The binder covers a patch of 4a-hydroxytetrahydrobiopterin dehydratase made up of a helix face, a neighboring strand and nearby loops. The patch mixes hydrophobic side chains with charged ones. The binder is a nanobody of 115 residues, numbered sequentially along the chain rather than by an antibody scheme. Every structure and every verdict on binding here comes from computation, not experiment.

Target sequence: MQLPTIHESWRLERNATGLARQFSFESYSQTRRFLDALADLSEREGYYPNLNFNRTQVNVGIEADAKTLGSKEYGFAAQTDTLISDRLVDEGE

Starting binder: EVQLVESGGGLVQAGESLRLSCAASGSISSFWIIGWYRQPPGKQREGVAAIFRGILKSYAESVKGRFAISKANAKNTVYLQMNSLRPEDTAVYYCKVEYDEEDYWGQGTQVTVSS

Predicted structure:
Amino acid sequence: MQLPTIHESWRLERNATGLARQFSFESYSQTRRFLDALADLSEREGYYPNLNFNRTQVNVGIEADAKTLGSKEYGFAAQTDTLISDRLVDEGE
Amino acid sequence: EVQLVESGGGLVQAGESLRLSCAASGSISSFWIIGWYRQPPGKQREGVAAIFRGILKSYAESVKGRFAISKANAKNTVYLQMNSLRPEDTAVYYCKVEYDEEDYWGQGTQVTVSS
Repeated sequence: MQLPTIHESWRLERNATGLARQFSFESYSQTRRFLDALADLSEREGYYPNLNFNRTQVNVGIEADAKTLGSKEYGFAAQTDTLISDRLVDEGE
Repeated sequence: EVQLVESGGGLVQAGESLRLSCAASGSISSFWIIGWYRQPPGKQREGVAAIFRGILKSYAESVKGRFAISKANAKNTVYLQMNSLRPEDTAVYYCKVEYDEEDYWGQGTQVTVSS
């Protein structure tokens, strides 16, 4: 019943069957660290989001297969949100 | 110092498939993002697909579901499988790598899709 809280920048797409968020970075190093963390998350969860990325931006799309968005999709979005906080804390090491 | 050589282009009919290869020389283990771009006749170069660590893949909306990017670790080679080709896919296709905030480009391979 209760869905995980996700960042306000996530947008509902495709008649509420998808979530999308753009992540922007000031450097290639920051983008790379985010992608590295996202790759690790994807391997742990067995879910691979739709992506469009370059040196400073990552657009993440999460879509429910043939069903409505639920706790799995919102959970992945929420975990993706934490990668920004972890990356910022680790920056400078 | 990074050299990239594309191959696999050619002339095909709409609906057919092609597989492009991008062979890298030098220290390819340092490449974090490898991608394909294309330049259609009379248009600007546009991104097609990219791969990060062989895990995360990115596609332009116009090719999603038809093209697939992959990496052969043992061969220092990245592939672009292009299925269900359309005349609008006609372009020179370029391989690019991003390493240490520098871009390295191949010389390109022509793909022509006739109707």

## Mutant 1: position 56

What happens when the binder's Leu56, in CDR2, becomes Val? The mutation is predicted to impair binding severely. Leu56 nestles between the target's helix (Leu35, Leu38, Ala39) and strand (Leu51), whereas the mutant cannot be placed reliably on the target. Valine is shorter and branches next to the backbone, so it probably fails to fill this hydrophobic pocket.

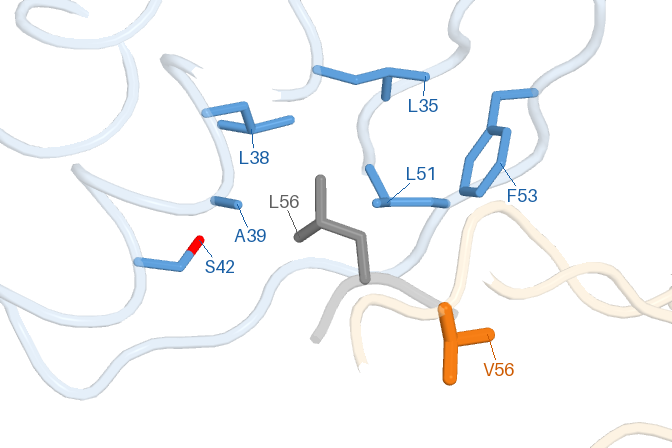
Leu56 to Val, overlaid on the earlier pose near target Leu35, Leu38, Ala39 and Leu51, with the old side chain gray, the new one orange and target residues blue. Only one of the repeated predictions is pictured each time, with dashes for its possible hydrogen bonds; the text goes by what most predictions agree on, which may be fewer bonds.

## Mutant 2: positions 32 and 52

How does the binder fare with Trp32 to Ser in CDR1 and Phe52 to Leu in CDR2? The score is essentially unchanged, and neither mutation is kept. Trp32 rests on target Arg32, which serine only grazes. Phe52 touches target Arg32, Leu35, Asp36 and Phe53, while leucine retains just Leu35. The contacts do not explain why these losses cost so little.

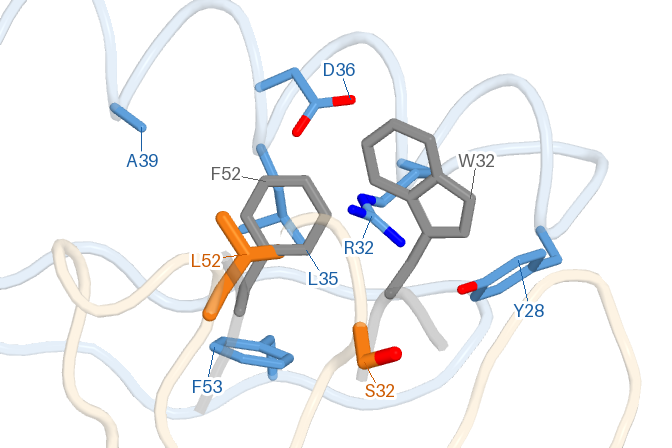
Phe52 to Leu and Trp32 to Ser, with target Arg32, Leu35, Asp36 and Phe53.

## Mutant 3: position 58

What does Ser58 to Arg do in CDR2? The modelled interface deteriorates sharply. Ser58 lies against the target strand, hydrogen-bonding to the backbone of Leu51 and Phe53. Arginine adds contact with Asn52 and keeps the Phe53 bond, but loses the bond to Leu51. Such a long side chain is probably hard to accommodate this close to the strand.

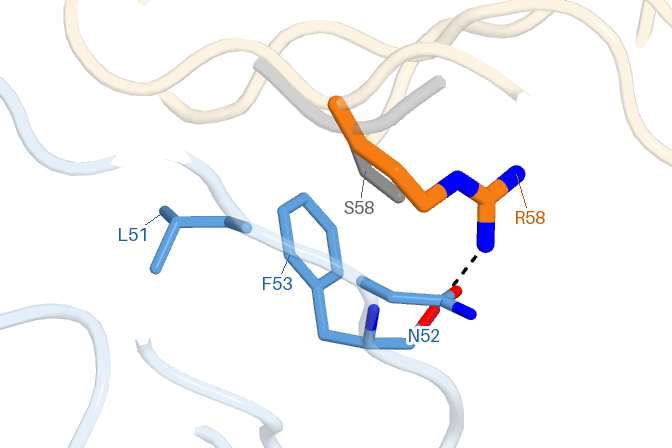
Ser58 to Arg, beside target Leu51, Asn52 and Phe53.

## Mutant 4: position 56

What if Leu56 becomes Thr? This mutant is far inferior by the score. The fit against target Leu35, Leu38, Ala39 and Leu51 gives way to an uncertain pose. Threonine has valine's short, branched shape plus a hydroxyl, which likely suits a nonpolar pocket poorly.

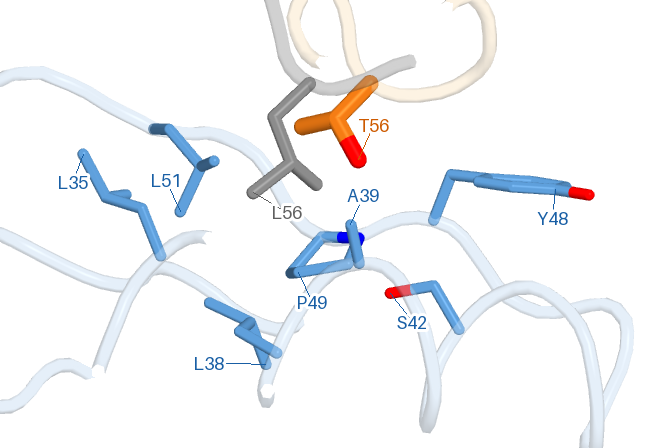
Leu56 to Thr, among target Leu35, Leu38, Ala39 and Leu51.

## Mutant 5: positions 57 and 98

What follows from Lys57 to Arg in CDR2 with Glu98 to Arg in CDR3? The pair is computed to be about neutral and is not retained. Either side chain at 57 only skims the target. Glu98 lies against target Arg55, so its replacement brings positive charges together. Binder Tyr59 gains a backbone hydrogen bond to target Asn52, while binder Ile33 leaves Tyr28 and Phe53. Opposing effects may be cancelling.

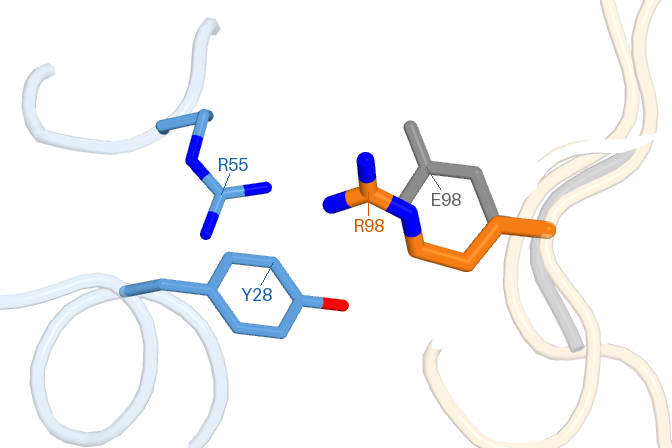
Glu98 to Arg near target Tyr28 and Arg55, with the old binder overlaid on the new pose.

## Mutant 6: position 57

What does Lys57 to Arg do alone? It is predicted to improve binding, and this mutant becomes the best design so far. Arginine merely brushes target Leu51, much as lysine does, so direct contact does not explain the gain. Elsewhere, binder Glu98 now touches and hydrogen-bonds to target Tyr28, and Lys64 meets Asn50, although Ile33 loses Phe53 and Phe52 loses Arg32. The comparison with mutant 5 suggests that arginine at 98 cancels this benefit.

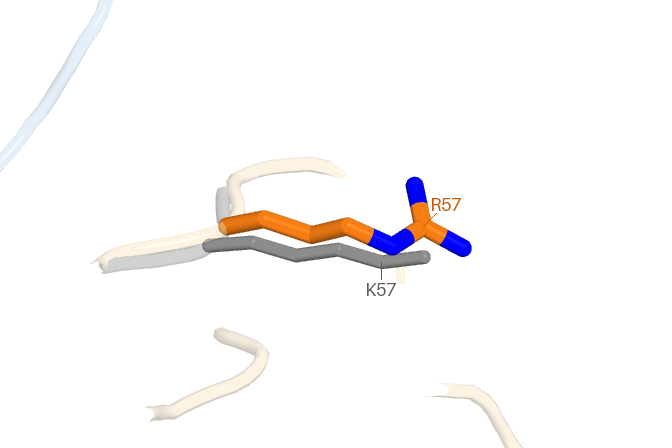
Lys57 to Arg, with no target residue near enough to be drawn.

## Mutant 7: positions 32 and 103

With Arg57 in place, what comes of Trp32 to His and, in CDR3, Asp103 to Ser? The modelled interface improves, and both mutations enter the best design so far. Trp32 here touches target Arg32 and Asp36, and the smaller histidine keeps Arg32. Serine gives up Asp103's salt bridge to target Arg55. Binder Phe52 regains Arg32, while Glu98 loses Tyr28. These contacts offer no clear reason for the gain, and neither mutation can be credited separately.

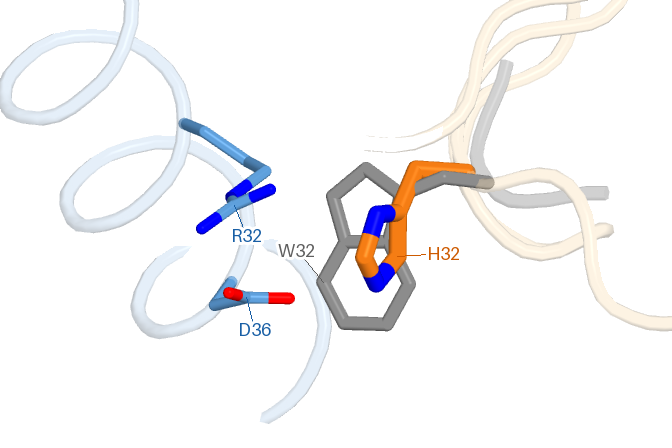
Trp32 to His, next to target Arg32 and Asp36.

## Mutant 8: position 52

How does Phe52 to Val compare with the best design so far? It is computed to be unfavorable. Valine holds on to target Leu35 and Phe53 but not Arg32 or Asp36. Binder Leu56 also slips off Leu35, and Ser58 loses its bond to the Phe53 backbone. Since leucine is tolerated in mutant 2 despite its own lost contacts, valine's short, branched shape may be the trouble.

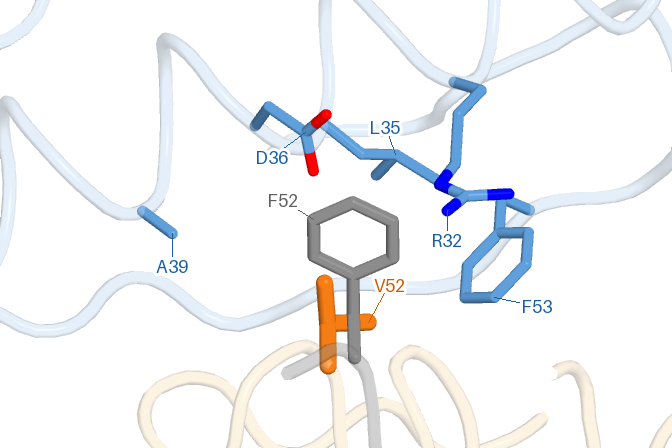
Phe52 to Val, with target Arg32, Leu35, Asp36 and Phe53.

## Mutant 9: position 56

How does Leu56 to Thr behave in the updated binder? Predicted binding is again greatly impaired. Leucine still sits among target Leu35, Leu38, Ala39 and Leu51, and threonine again yields no dependable pose. The mutations adopted elsewhere apparently cannot make up for a poorly filled pocket.

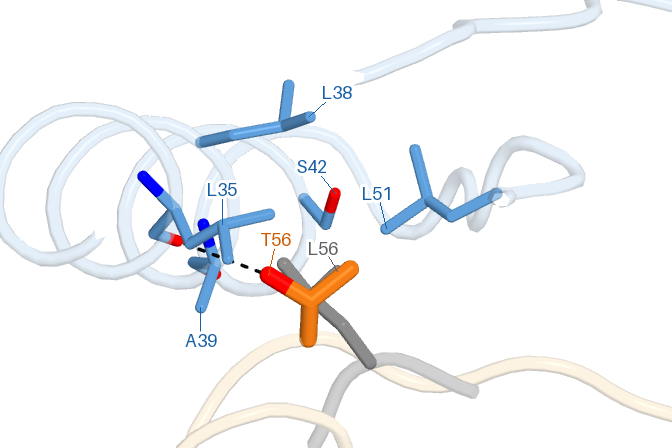
Leu56 to Thr, near target Leu35, Leu38, Ala39, Ser42 and Leu51.

## Mutant 10: position 33

What is the effect of Ile33 to Leu in CDR1? The mutant is superior by the score and becomes the best design so far. Isoleucine touches target Tyr28 and Phe53, and leucine only Phe53. Binder Glu98 meanwhile recovers its contact and hydrogen bond with Tyr28. Moving the branch away from the backbone may preserve hydrophobic cover for Phe53 while letting Glu98 settle against Tyr28.

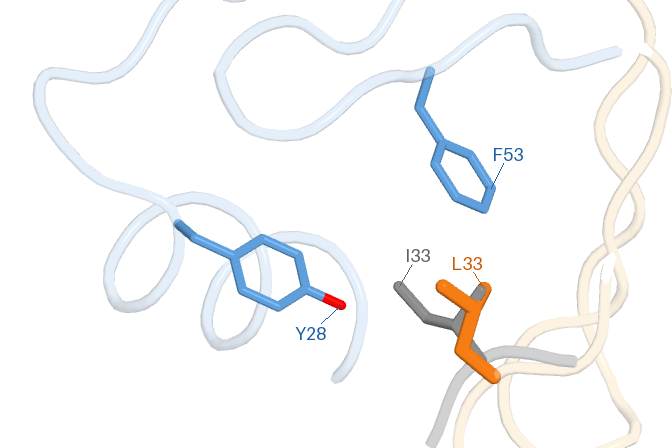
Ile33 to Leu, beside target Tyr28 and Phe53.

## Mutant 11: position 58

Where does Ser58 to Ala leave the design? The mutation is predicted to impair binding. Alanine still touches target Leu51 and Phe53 but has no hydroxyl to bond with the Phe53 backbone. Binder Glu98 also loses its salt bridge to target Arg55, though Tyr59 gains a backbone bond to Asn52. Small size alone seems insufficient here.

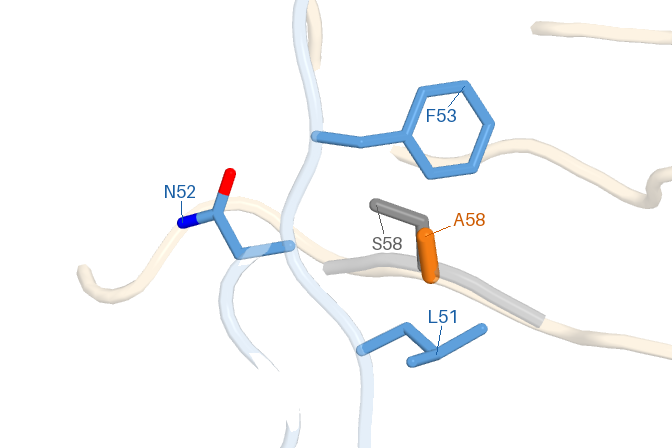
Ser58 to Ala, against target Leu51, Asn52 and Phe53.

## Mutant 12: position 50

What about Ala50 to Val in CDR2? The modelled interface deteriorates. Both side chains touch target Phe53, so the added bulk finds no new partner. Binder Ser58 gains a bond to the Leu51 backbone, but Leu56 loses Leu35. Valine may nudge CDR2 out of its close fit.

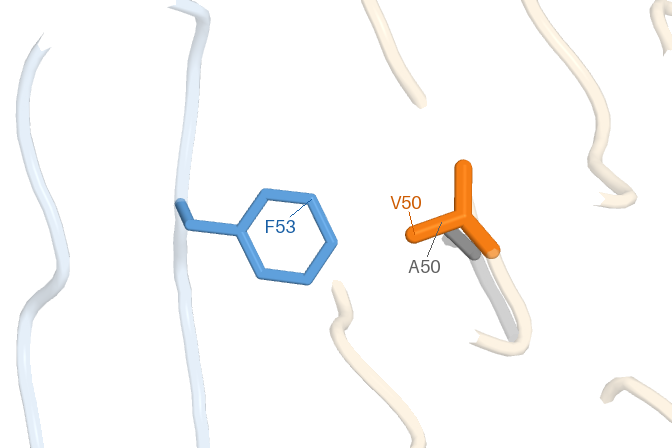
Ala50 to Val, facing target Phe53.

## Mutant 13: position 53

How does the design respond to Arg53 to Gln in CDR2? The mutation is computed to be strongly unfavorable. Binder Arg53 forms salt bridges with Asp36 and Asp40 on the target helix and hydrogen-bonds to the Asp36 backbone. With glutamine, no convincing binding mode emerges. Glutamine is shorter and neutral, which suggests that this acidic patch needs a positive charge with enough reach.

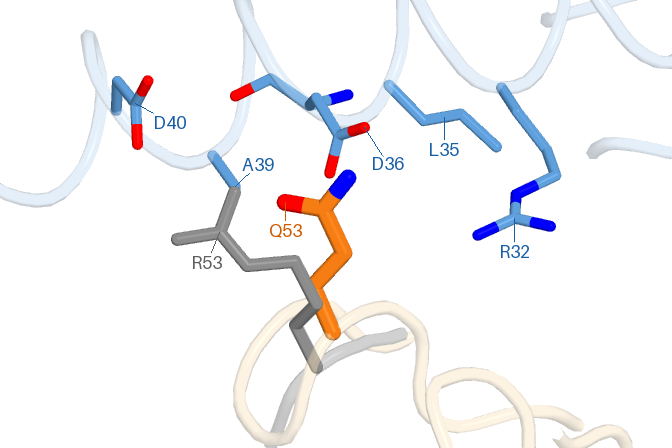
Arg53 to Gln, overlaid on the earlier pose near target Asp36, Ala39 and Asp40.

## Mutant 14: positions 52 and 98

What results from Phe52 to Lys together with Glu98 to Tyr? The mutant is far inferior by the score. Beforehand, Phe52 rests on target Leu35 and Asp36, while Glu98 bonds to Tyr28 and pairs with Arg55. Afterward, the binder's placement is uncertain. A charge beside Leu35 and the loss of the salt bridge are both plausible causes, and this mutant cannot separate them.

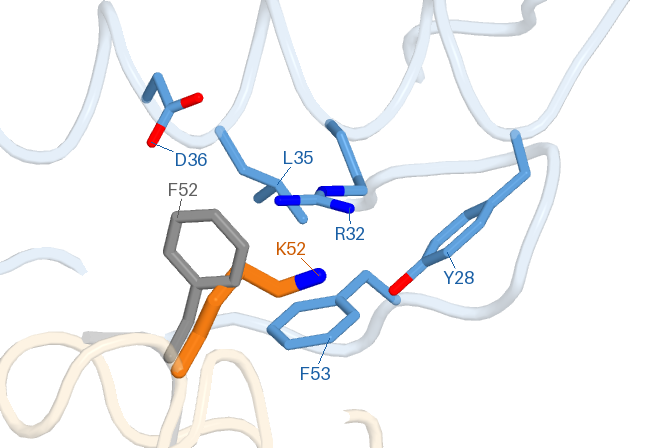
Phe52 to Lys, overlaid on the earlier pose near target Arg32, Leu35, Asp36 and Phe53.

## Mutant 15: position 33

What happens when Leu33 becomes Ser? A large loss of binding is predicted. Leucine leans on target Phe53, whereas serine makes no lasting contact with the target. A small polar side chain probably leaves the aromatic ring poorly covered, and a new bond from binder Ser58 to the Leu51 backbone does not compensate.

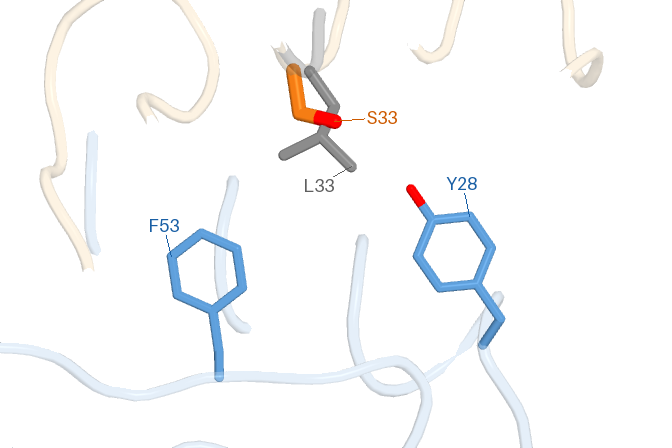
Leu33 to Ser, near target Tyr28 and Phe53.

## Mutant 16: position 52

How does Phe52 to Val fare now that Leu33 is present? The modelled interface deteriorates, this time steeply. Valine keeps target Leu35 but loses Asp36. Binder Arg53 gains contact with Asp36 and Ala39 yet loses its bond to the Asp36 backbone, His32 loses a hydrogen bond to Arg32, and Leu56 again leaves Leu35. Valine seems to unsettle its neighbors along the helix.

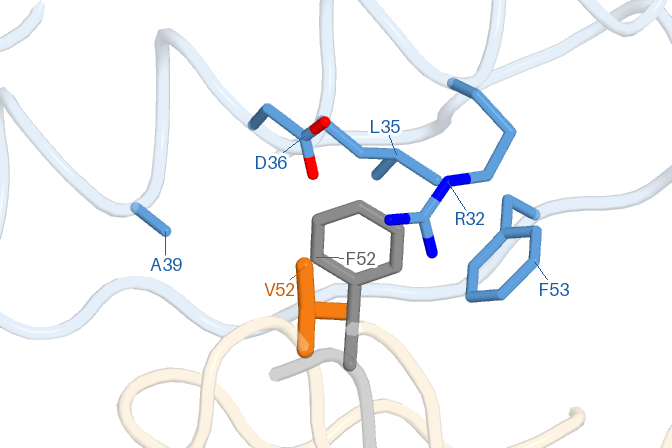
Phe52 to Val, with target Arg32, Leu35, Asp36 and Ala39.

## Mutant 17: position 56

What does Leu56 to Phe bring? It is computed to be highly unfavorable. The ring keeps target Leu38, Ala39 and Leu51 and reaches Ser42 and Pro49, but misses Leu35. Binder Ser58 loses contact with Leu51, and Tyr59 loses its backbone-to-backbone hydrogen bond to that residue. Phenylalanine probably overfills the pocket and shifts CDR2 along the strand, so the fit depends on shape as well as hydrophobicity.

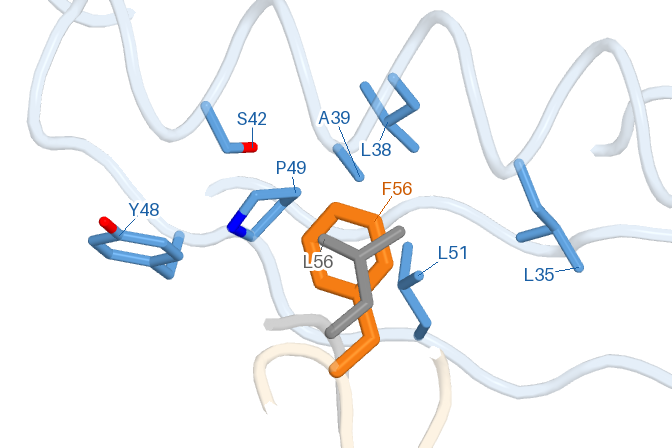
Leu56 to Phe, among target Leu35, Leu38, Ala39, Ser42, Pro49 and Leu51.

## Mutant 18: positions 52 and 99

What is the outcome of Phe52 to Ile with Tyr99 to Leu in CDR3? This mutant is inferior by the score. Isoleucine keeps target Leu35 and loses Asp36, and neither residue at 99 engages the target consistently. Binder His32 trades its side-chain hold on Arg32 for a backbone bond, and Arg53 loses its bond to the Asp36 backbone. The resemblance to valine suggests that branching near the backbone fits badly at 52, though the mutation at 99 may contribute.

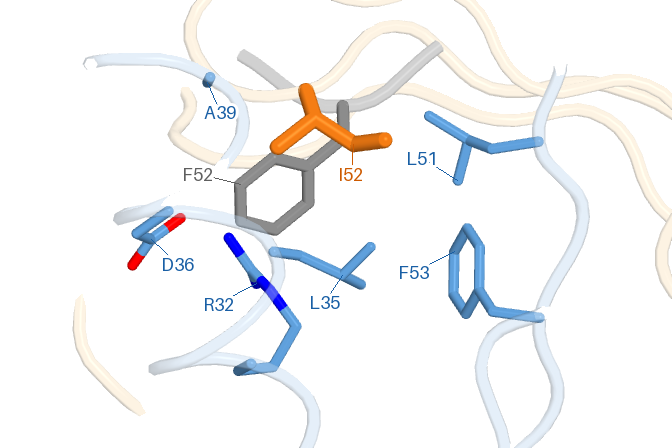
Phe52 to Ile, near target Arg32, Leu35, Asp36 and Phe53.

## Mutant 19: position 58

And what of Ser58 to Thr? The mutation is predicted to impair binding greatly. Threonine still touches target Leu51 and Phe53, but bonds to the backbone of Leu51 and Asn52 instead of Phe53. Binder His32 also loses its hydrogen bond to Arg32. The extra methyl may force a different fit against the strand, although the contacts hardly account for so large a drop.

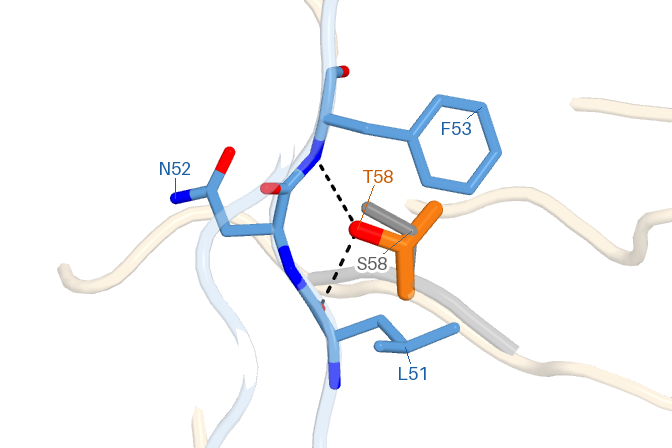
Ser58 to Thr, beside target Leu51, Asn52 and Phe53.

## What the predictions favor

The best design overall is mutant 10, which carries Trp32 to His, Ile33 to Leu, Lys57 to Arg and Asp103 to Ser. It is far superior to the starting binder by the score, and its interface is modelled with confidence.

Final binder: EVQLVESGGGLVQAGESLRLSCAASGSISSFHLIGWYRQPPGKQREGVAAIFRGILRSYAESVKGRFAISKANAKNTVYLQMNSLRPEDTAVYYCKVEYDEESYWGQGTQVTVSS

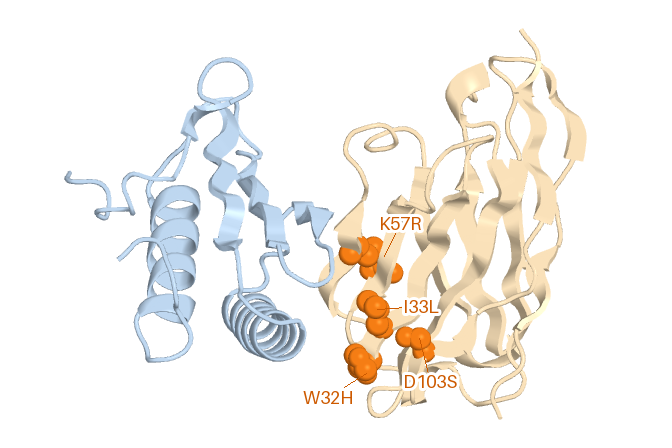
The final complex, with the target pale blue, the binder pale orange and the side chains that differ from the start shown as orange spheres.

In the models, CDR2 carries most of the interface. The predictions favor leucine at binder position 56 for the pocket between the target's helix and strand, and arginine at 53 for target Asp36 and Asp40. At 58 they favor serine, small and able to hydrogen-bond to the strand, beside Tyr59's backbone bond to Leu51. Phenylalanine suits 52, against Leu35, while target Phe53 is best met by Leu33 and a small Ala50.

Around this core, Glu98 complements target Tyr28 and Arg55. Arg57 is favored for reasons the contacts leave unclear, and His32 and Ser103 are supported only as a pair.

The predictions argue against shrinking or enlarging Leu56, neutralizing Arg53, placing valine or isoleucine at 52, adding bulk at 50 or 58, removing the hydroxyl at 58, and putting a small polar residue at 33.